User: How does a nanobody grip a surface where exposed hydrophobic side chains lie among charges of both signs? That is the problem at this site on bacterial small ribosomal subunit protein bS16.

The target sequence is: MATVIRLTRMGRKKKPFYRIVVTDSRKRRDGGWIESIGFYNPLANPVVVKFDAERLSYWKGVGAKMSERVEKLTK

The starting nanobody (VHH) is: QLQLVESGGGLVQAGGSLRLSCTASGSTGSMGWFRQGPGKEREFVAYIFSFTGLIYYADSVKGRFTISRDNAKNTLYLQMNSLKSEDTAVYYCAADDTSGPLRYEVWGKGTRVTVSS

Predicted complex (target, then binder):
């Protein structure tokens, strides 16, 4: 099982708004996600990062790997 | 496919209140409100995560706005009190479609809120 925690784009193509999602790394990006645990708006002032820390901890505990961007955003 | 229909927008004087509703046509997970003001990017307003029930608010609306959910009516609410001109925006409901084993984000068409001074 190749479970990852990564960003997926949900805003307009040129004006990004991201979800922080748990997904299977083997699936294509348009195949959906297992769980949405947060969001990130880099264009907000101030920048907005919100996530469910309990769910992040759970998925890390069962072996999900975080992308580099998610690691930076969540600490 | 899941459909979201927002209602409750309108014109209101500063200091006033509005209650927005978002009715979902099917099974939903996490839900929330976002808004886009004139000349601005879409921004987070309030959100409920389904697994824990955790609720977040944008700093600009804390203490003034309350998000709530009525599962029996499959409806998400946003109570907006002490409205300010900067709250003027199109308000969008967003939800996770949970009808299948994978989740997809769905957005409503939005409802317009105008706060006049």
């Amino acid at each position: 099982m190749a479970t990852v925690i990564r960003l997926t784009r949900m805003g307009r193509k040129k004006k990004p708004f991201y979800r922080i999602v748990v997904t299977d790394s083997r699936k294509r990006r348009d195949g959906g996600w297992i769980e949405s645990i947060g969001f990130y708006n880099p264009l907000a002032n101030p920048v907005v990062v919100k996530f469910d820390a309990e769910r992040l901890s759970y998925w890390k505990g069962v072996g999900a790997k975080m992308s580099e961007r998610v690691e930076k955003l969540t600490k | 496919q899941l459909q979201l229909v927002e209602s409750g927008g309108g014109l209101v004087q500063a200091g006033g209140s509005l209650r927005l509703s978002c009715t979902a046509s099917g099974s939903t997970g996490s839900m929330g409100w976002f808004r886009q003001g004139p000349g601005k990017e879409r921004e987070f307003v309030a959100y409920i995560f389904s697994f824990t029930g955790l609720i977040y608010y944008a700093d600009s609306v804390k203490g003034r706005f309350t998000i709530s959910r009525d599962n029996a009516k499959n409806t998400l609410y946003l109570q907006m009190n002490s409205l300010k001109s900067e709250d003027t925006a199109v308000y969008y409901c967003a939800a996770d479609d949970t009808s299948g084993p994978l989740r997809y984000e769905v957005w409503g068409k939005g409802t317009r809120v105008t706060v006049s001074s």

Model: It has to cover the greasy patches while leaving nearby charges with partners or water. The structures here are model-generated, and all binding effects are predicted from them, not measured. Numbering runs sequentially along each chain, not by an antibody scheme. Each step changes the binder and is compared with the parent, the best design so far.

User: Does binding survive F49M and R103W, made together?

Model: Yes, and it is predicted to improve greatly. Binder M49 keeps phenylalanine's contacts with target G38 and F39 but gives up I37 and D52. Binder W103 retains arginine's backbone hydrogen bond and packing with target W33, and also reaches E35 and S36. The whole binder shifts too, so this step cannot credit either change alone. Both enter the new parent.

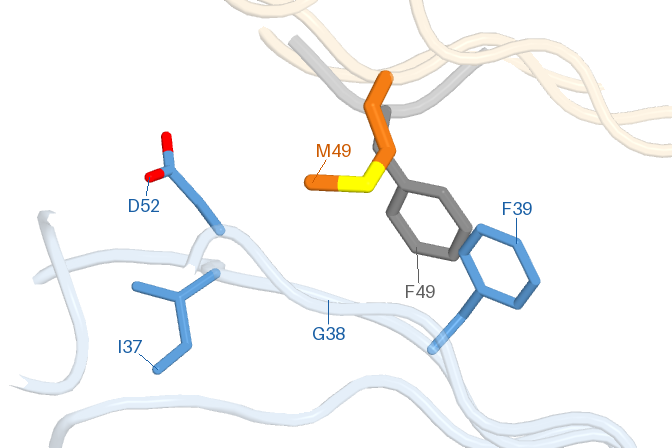
F49M near target I37, G38, F39 and D52, with the old binder laid onto the new pose, the old side chain gray, the new orange and target residues blue. These views use one predicted model apiece and draw its polar contacts as dashes; a bond that most other predictions lack is treated as absent in the text.

User: Is W103M something I'd regret ordering?

Model: Not really; predicted binding is about the same. Methionine loses the contact with target S36 but still lies against W33 and E35 and keeps the backbone bond to W33. The large ring seems dispensable, though with no gain the parent keeps W103.

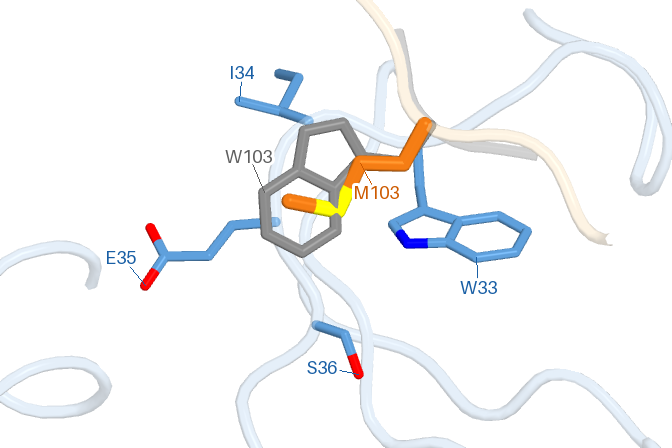
W103M beside target W33, I34, E35 and S36.

User: What consequence does L102G have for binding?

Model: Predicted binding becomes much weaker. The parent's leucine rests against target K27 and I34, whereas the glycine variant cannot be placed reliably. Removing a hydrophobic side chain and loosening the loop could both contribute. L102 stays.

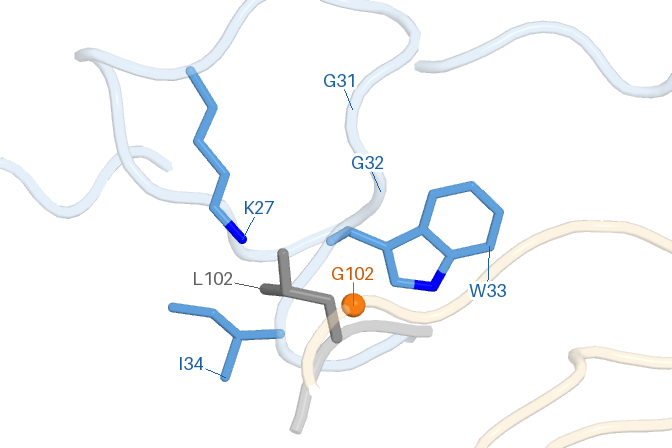
L102G with target K27, G31, G32, W33 and I34.

User: Can you tell me whether S30N improves affinity?

Model: Yes, computed affinity improves. Serine has no consistent target contact, and the longer asparagine just grazes target S36, while binder D96 loses its hydrogen bond to that residue. These small differences do not clearly explain the gain. N30 is carried forward.

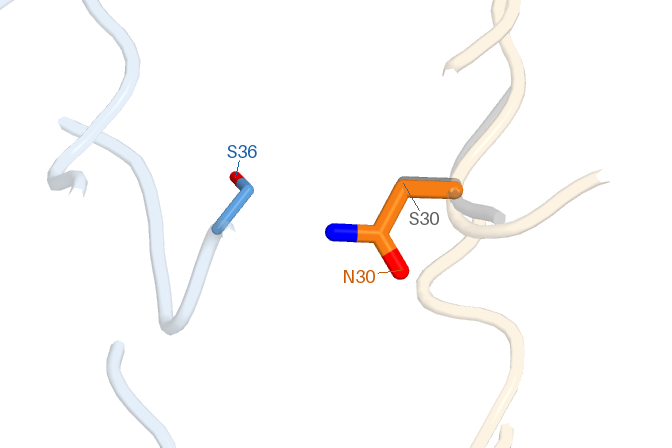
S30N next to target S36.

User: What's the likely effect of L54M?

Model: Likely no real change in predicted binding. Leucine touches target F39 and K50; methionine keeps only K50, while binder L102 picks up target G32. Either hydrophobic side chain appears adequate, and the parent retains L54.

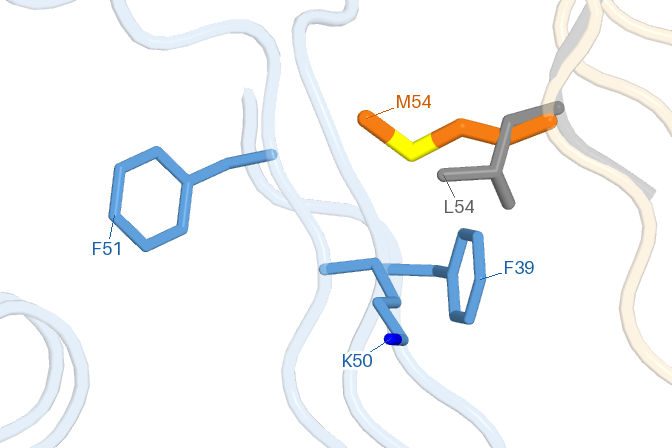
L54M near target F39, K50 and F51.

User: Does binding survive F51R intact?

Model: Yes, and the prediction improves. The parent's phenylalanine has no stable partner, but arginine forms salt bridges with target D52 and E54. It also lies against target R55, a like charge. Attraction to the acidic pair presumably outweighs that repulsion, and R51 joins the parent.

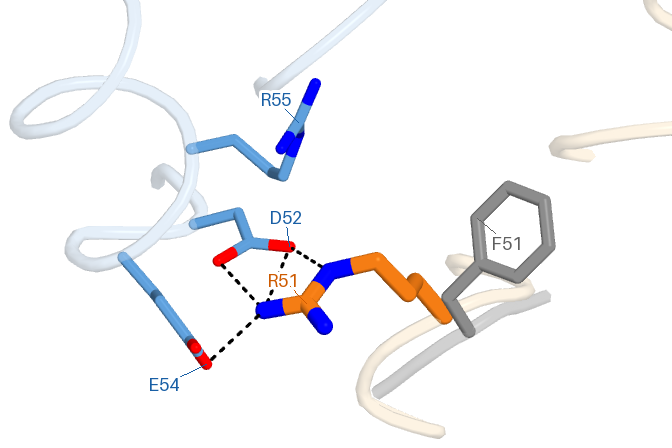
F51R among target D52, E54 and R55.

User: Would I regret ordering D96H?

Model: Probably; modelled binding gets far worse. Aspartate forms a salt bridge with target R19, whereas the mostly neutral histidine leans on target W33 and S36. Binder E43 also loses its salt bridge to target K15. The new packing apparently cannot replace those charge pairs, so D96 stays.

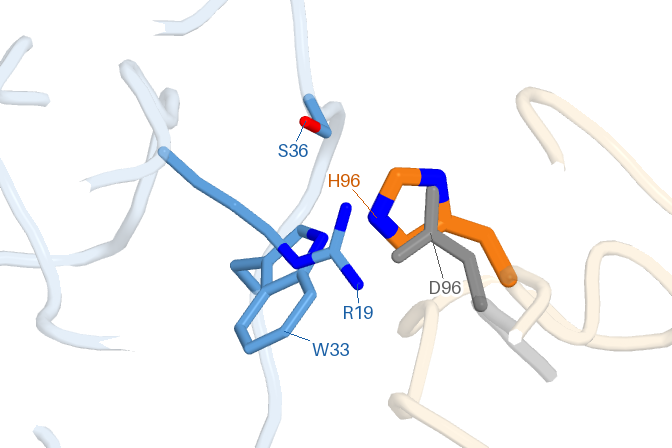
D96H with target R19, W33 and S36.

User: What does Y47R do to binding?

Model: Binding is predicted to become much weaker. Tyrosine covers a hydrophobic patch made of target M10, F17 and F39. The arginine variant has no dependable pose, so its contacts are unknown, but burying a charge on that patch would plausibly be costly. The parent keeps Y47.

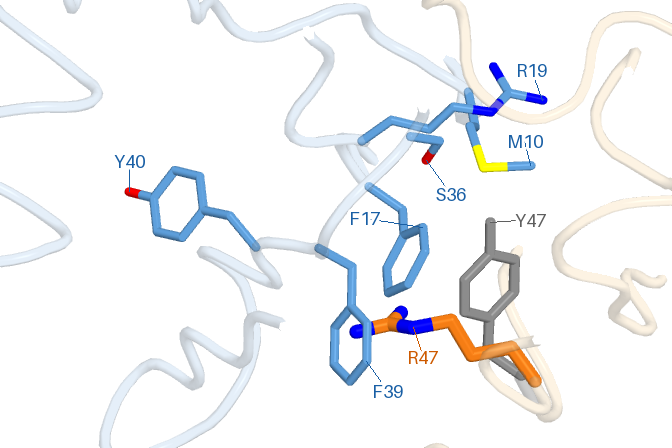
Y47R laid onto the parent's pose, near target M10, F17, R19 and F39.

User: Does Y56W improve the binder's affinity?

Model: No, predicted affinity drops sharply. Tyrosine fits against target F17, F39, N41 and V48 and hydrogen-bonds to N41. Tryptophan keeps F39 and V48 and reaches K50, but loses F17 and N41, while binder L54 loses its own packing. The bulkier ring, lacking a hydroxyl, seems to disturb a specific fit. Y56 remains.

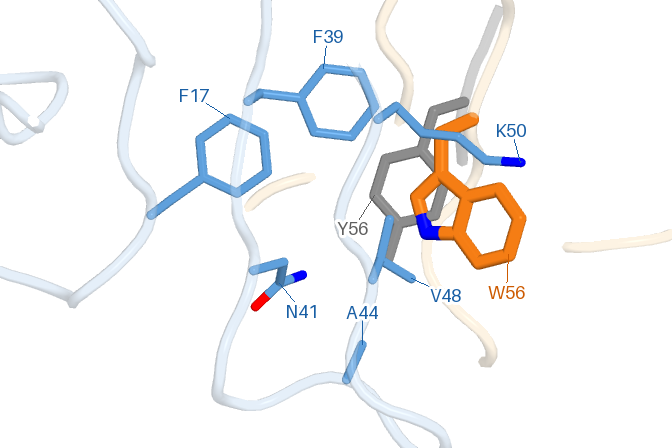
Y56W among target F17, F39, N41, V48 and K50.

User: What should I expect from Y104Q?

Model: Likely no real change in computed binding. Tyrosine lies over target G31 and G32 and hydrogen-bonds to the G31 backbone. Glutamine only brushes the target from D30 to W33, which suggests that the ring's contacts add little. The parent is unchanged.

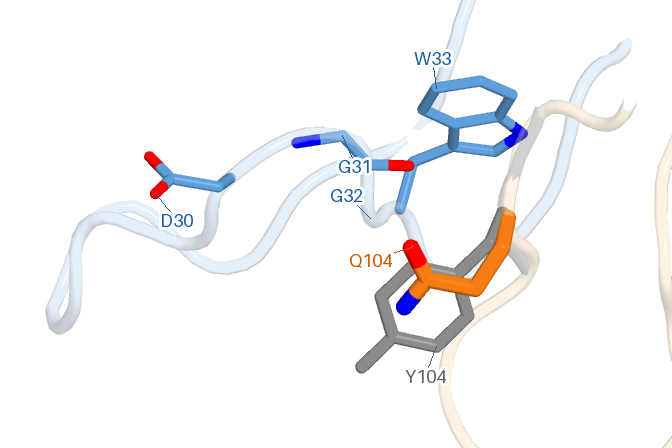
Y104Q beside target D30, G31, G32 and W33.

User: Does binding survive the pair Y56R and E105G?

Model: No, it is predicted to weaken greatly. The pair removes both the ring that sits on target F17 and F39 and a salt bridge to target R19. No trustworthy arrangement emerges for the variant, and the loss cannot be divided between the changes. Neither is kept.

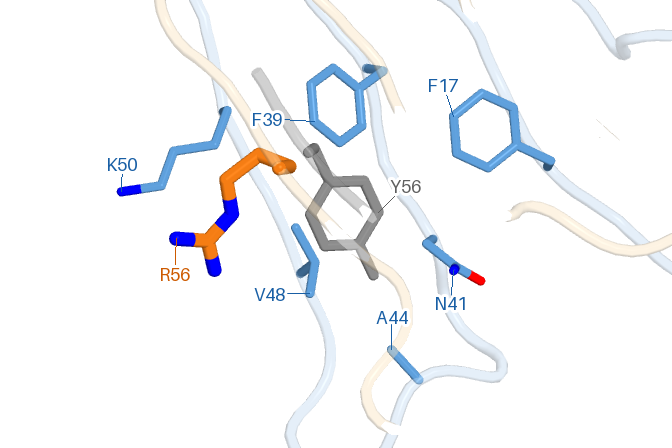
Y56R with target F17, F39, N41, V48 and K50.

User: Is the reversal M49F something I'd regret ordering?

Model: Probably; predicted binding gets far worse. Both residues touch target I37, G38 and F39, so their partners alone do not explain it. Elsewhere, binder Y47 loses target F17 and binder T52 loses target D52, hinting that the rigid ring unsettles its neighbours. This isolates a preference for methionine in the present parent, which keeps M49.

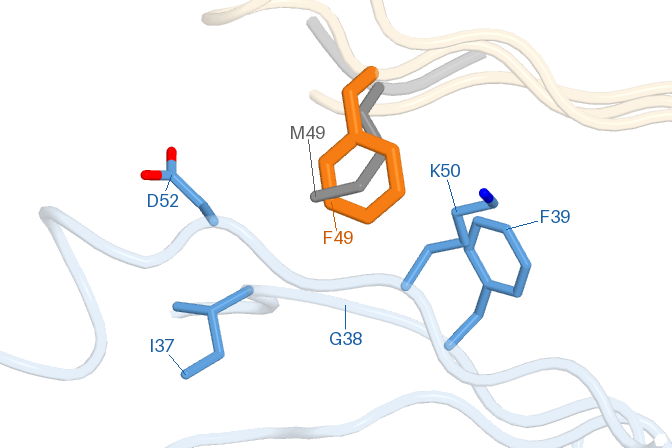
M49F against target I37, G38 and F39.

User: What consequence does N30D have?

Model: Essentially none for predicted binding. In the current parent, asparagine hydrogen-bonds to the backbone of target S36. Aspartate also bonds to S36 and adds a salt bridge to target R19. That arginine already pairs with binder D96 and E105, so another acid may have little to add. N30 stays.

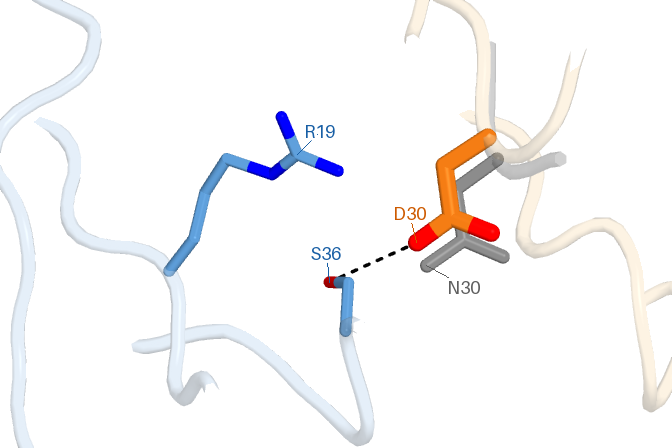
N30D near target R19 and S36.

User: Can you tell me whether E105Y improves affinity?

Model: No, modelled affinity drops. Tyrosine spreads over target M10, R19 and W33 but gives up glutamate's salt bridge to R19, and binder W103 loses a hydrogen bond to target I34. As at binder position 96, charge appears to be worth more than added packing. The parent retains E105.

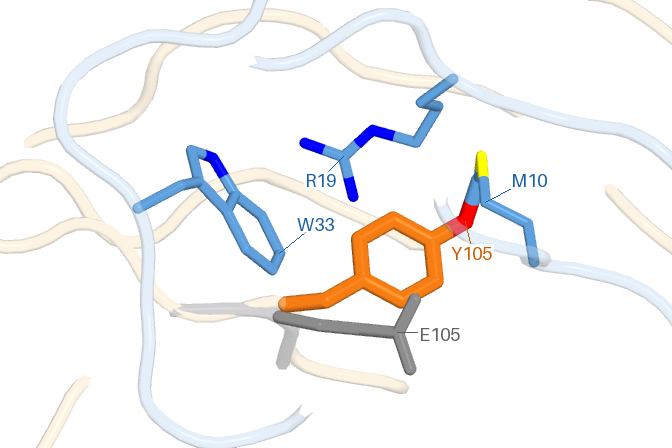
E105Y with target M10, R19 and W33.

User: What's the likely effect of W103Y?

Model: No real change is expected. Tryptophan now lies along target W33 through S36 and hydrogen-bonds to the I34 backbone. Tyrosine touches only W33 and E35 but, like methionine, preserves the backbone bond to W33, which may matter more. W103 is retained.

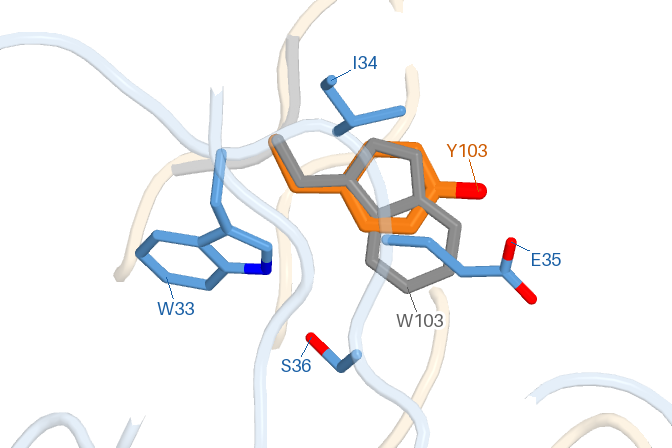
W103Y along target W33, I34, E35 and S36.

User: Does binding survive L102I intact?

Model: Yes, it is predicted to stay about level. Leucine contacts target W33 and I34, while isoleucine settles on G32. Set beside the glycine result, this suggests that some bulk or backbone restraint matters more here than a particular partner. The parent keeps L102.

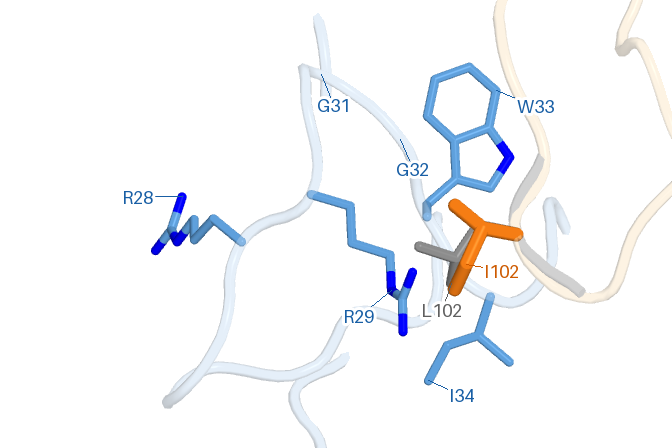
L102I near target G31, G32, W33 and I34.

User: Would I regret ordering W103G?

Model: Not really; computed binding is about unchanged. Glycine loses all of tryptophan's packing and its hydrogen bond to target I34, yet the backbone bond to target W33 persists. Binder D96 and E105 also gain contact with W33, perhaps compensating. The main chain seems to do the essential work here, although W103 stays in the parent.

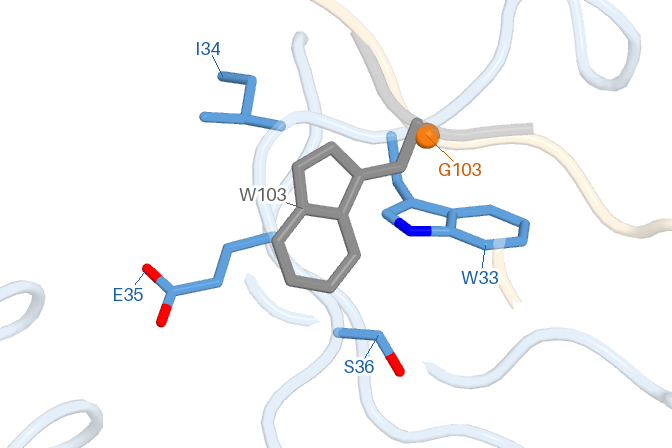
W103G beside target W33, I34, E35 and S36.

User: What consequence do M49V and R51H have together?

Model: Predicted binding becomes weaker. The shorter valine reaches target F39 but not I37 or G38, and histidine finds no lasting partner where arginine pairs with target D52 and E54. Either loss could be responsible, and neither change is adopted.

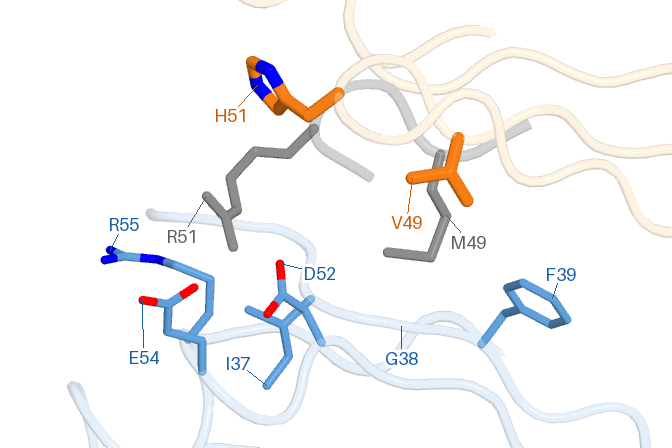
M49V and R51H with target I37, G38, F39, D52, E54 and R55.

User: Which design comes out best overall?

Model: The one carrying S30N, F49M, F51R and R103W. It is predicted to bind far better than the start, and its interface is modelled with confidence.

Its sequence is: QLQLVESGGGLVQAGGSLRLSCTASGSTGNMGWFRQGPGKEREFVAYIMSRTGLIYYADSVKGRFTISRDNAKNTLYLQMNSLKSEDTAVYYCAADDTSGPLWYEVWGKGTRVTVSS

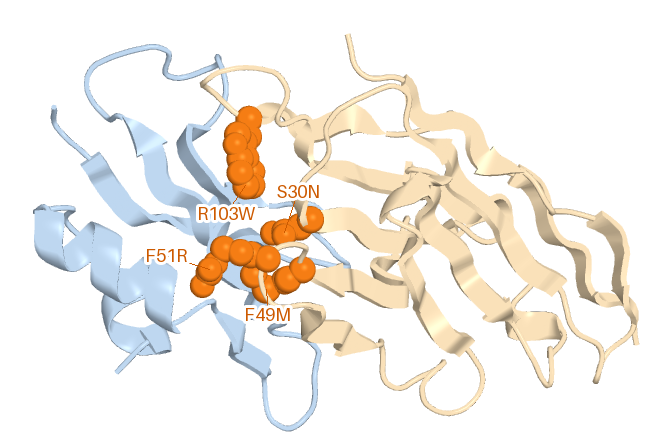
The final complex, with the target pale blue, the binder pale orange and side chains that differ from the start as orange spheres.

User: So what does this target want from a binder?

Model: The predictions favor a closely fitted cover for the hydrophobic surface around target M10, F17 and F39: tyrosines at binder positions 47 and 56, the latter bonding to target N41, and flexible methionine at 49. Around it they favor matched charges, with binder D96 and E105 facing target R19 and binder R51 facing target D52 and E54.

Binder position 102 does well with leucine or isoleucine, and 30 with asparagine or aspartate. Positions 54 and 104 accept the alternatives tried, and 103 keeps its backbone bond to target W33 even without a side chain.

In the binder, the predictions argue against arginine at 47, phenylalanine at 49, tryptophan at 56, glycine at 102, and trading either acid at 96 or 105 for a ring that offers only more packing.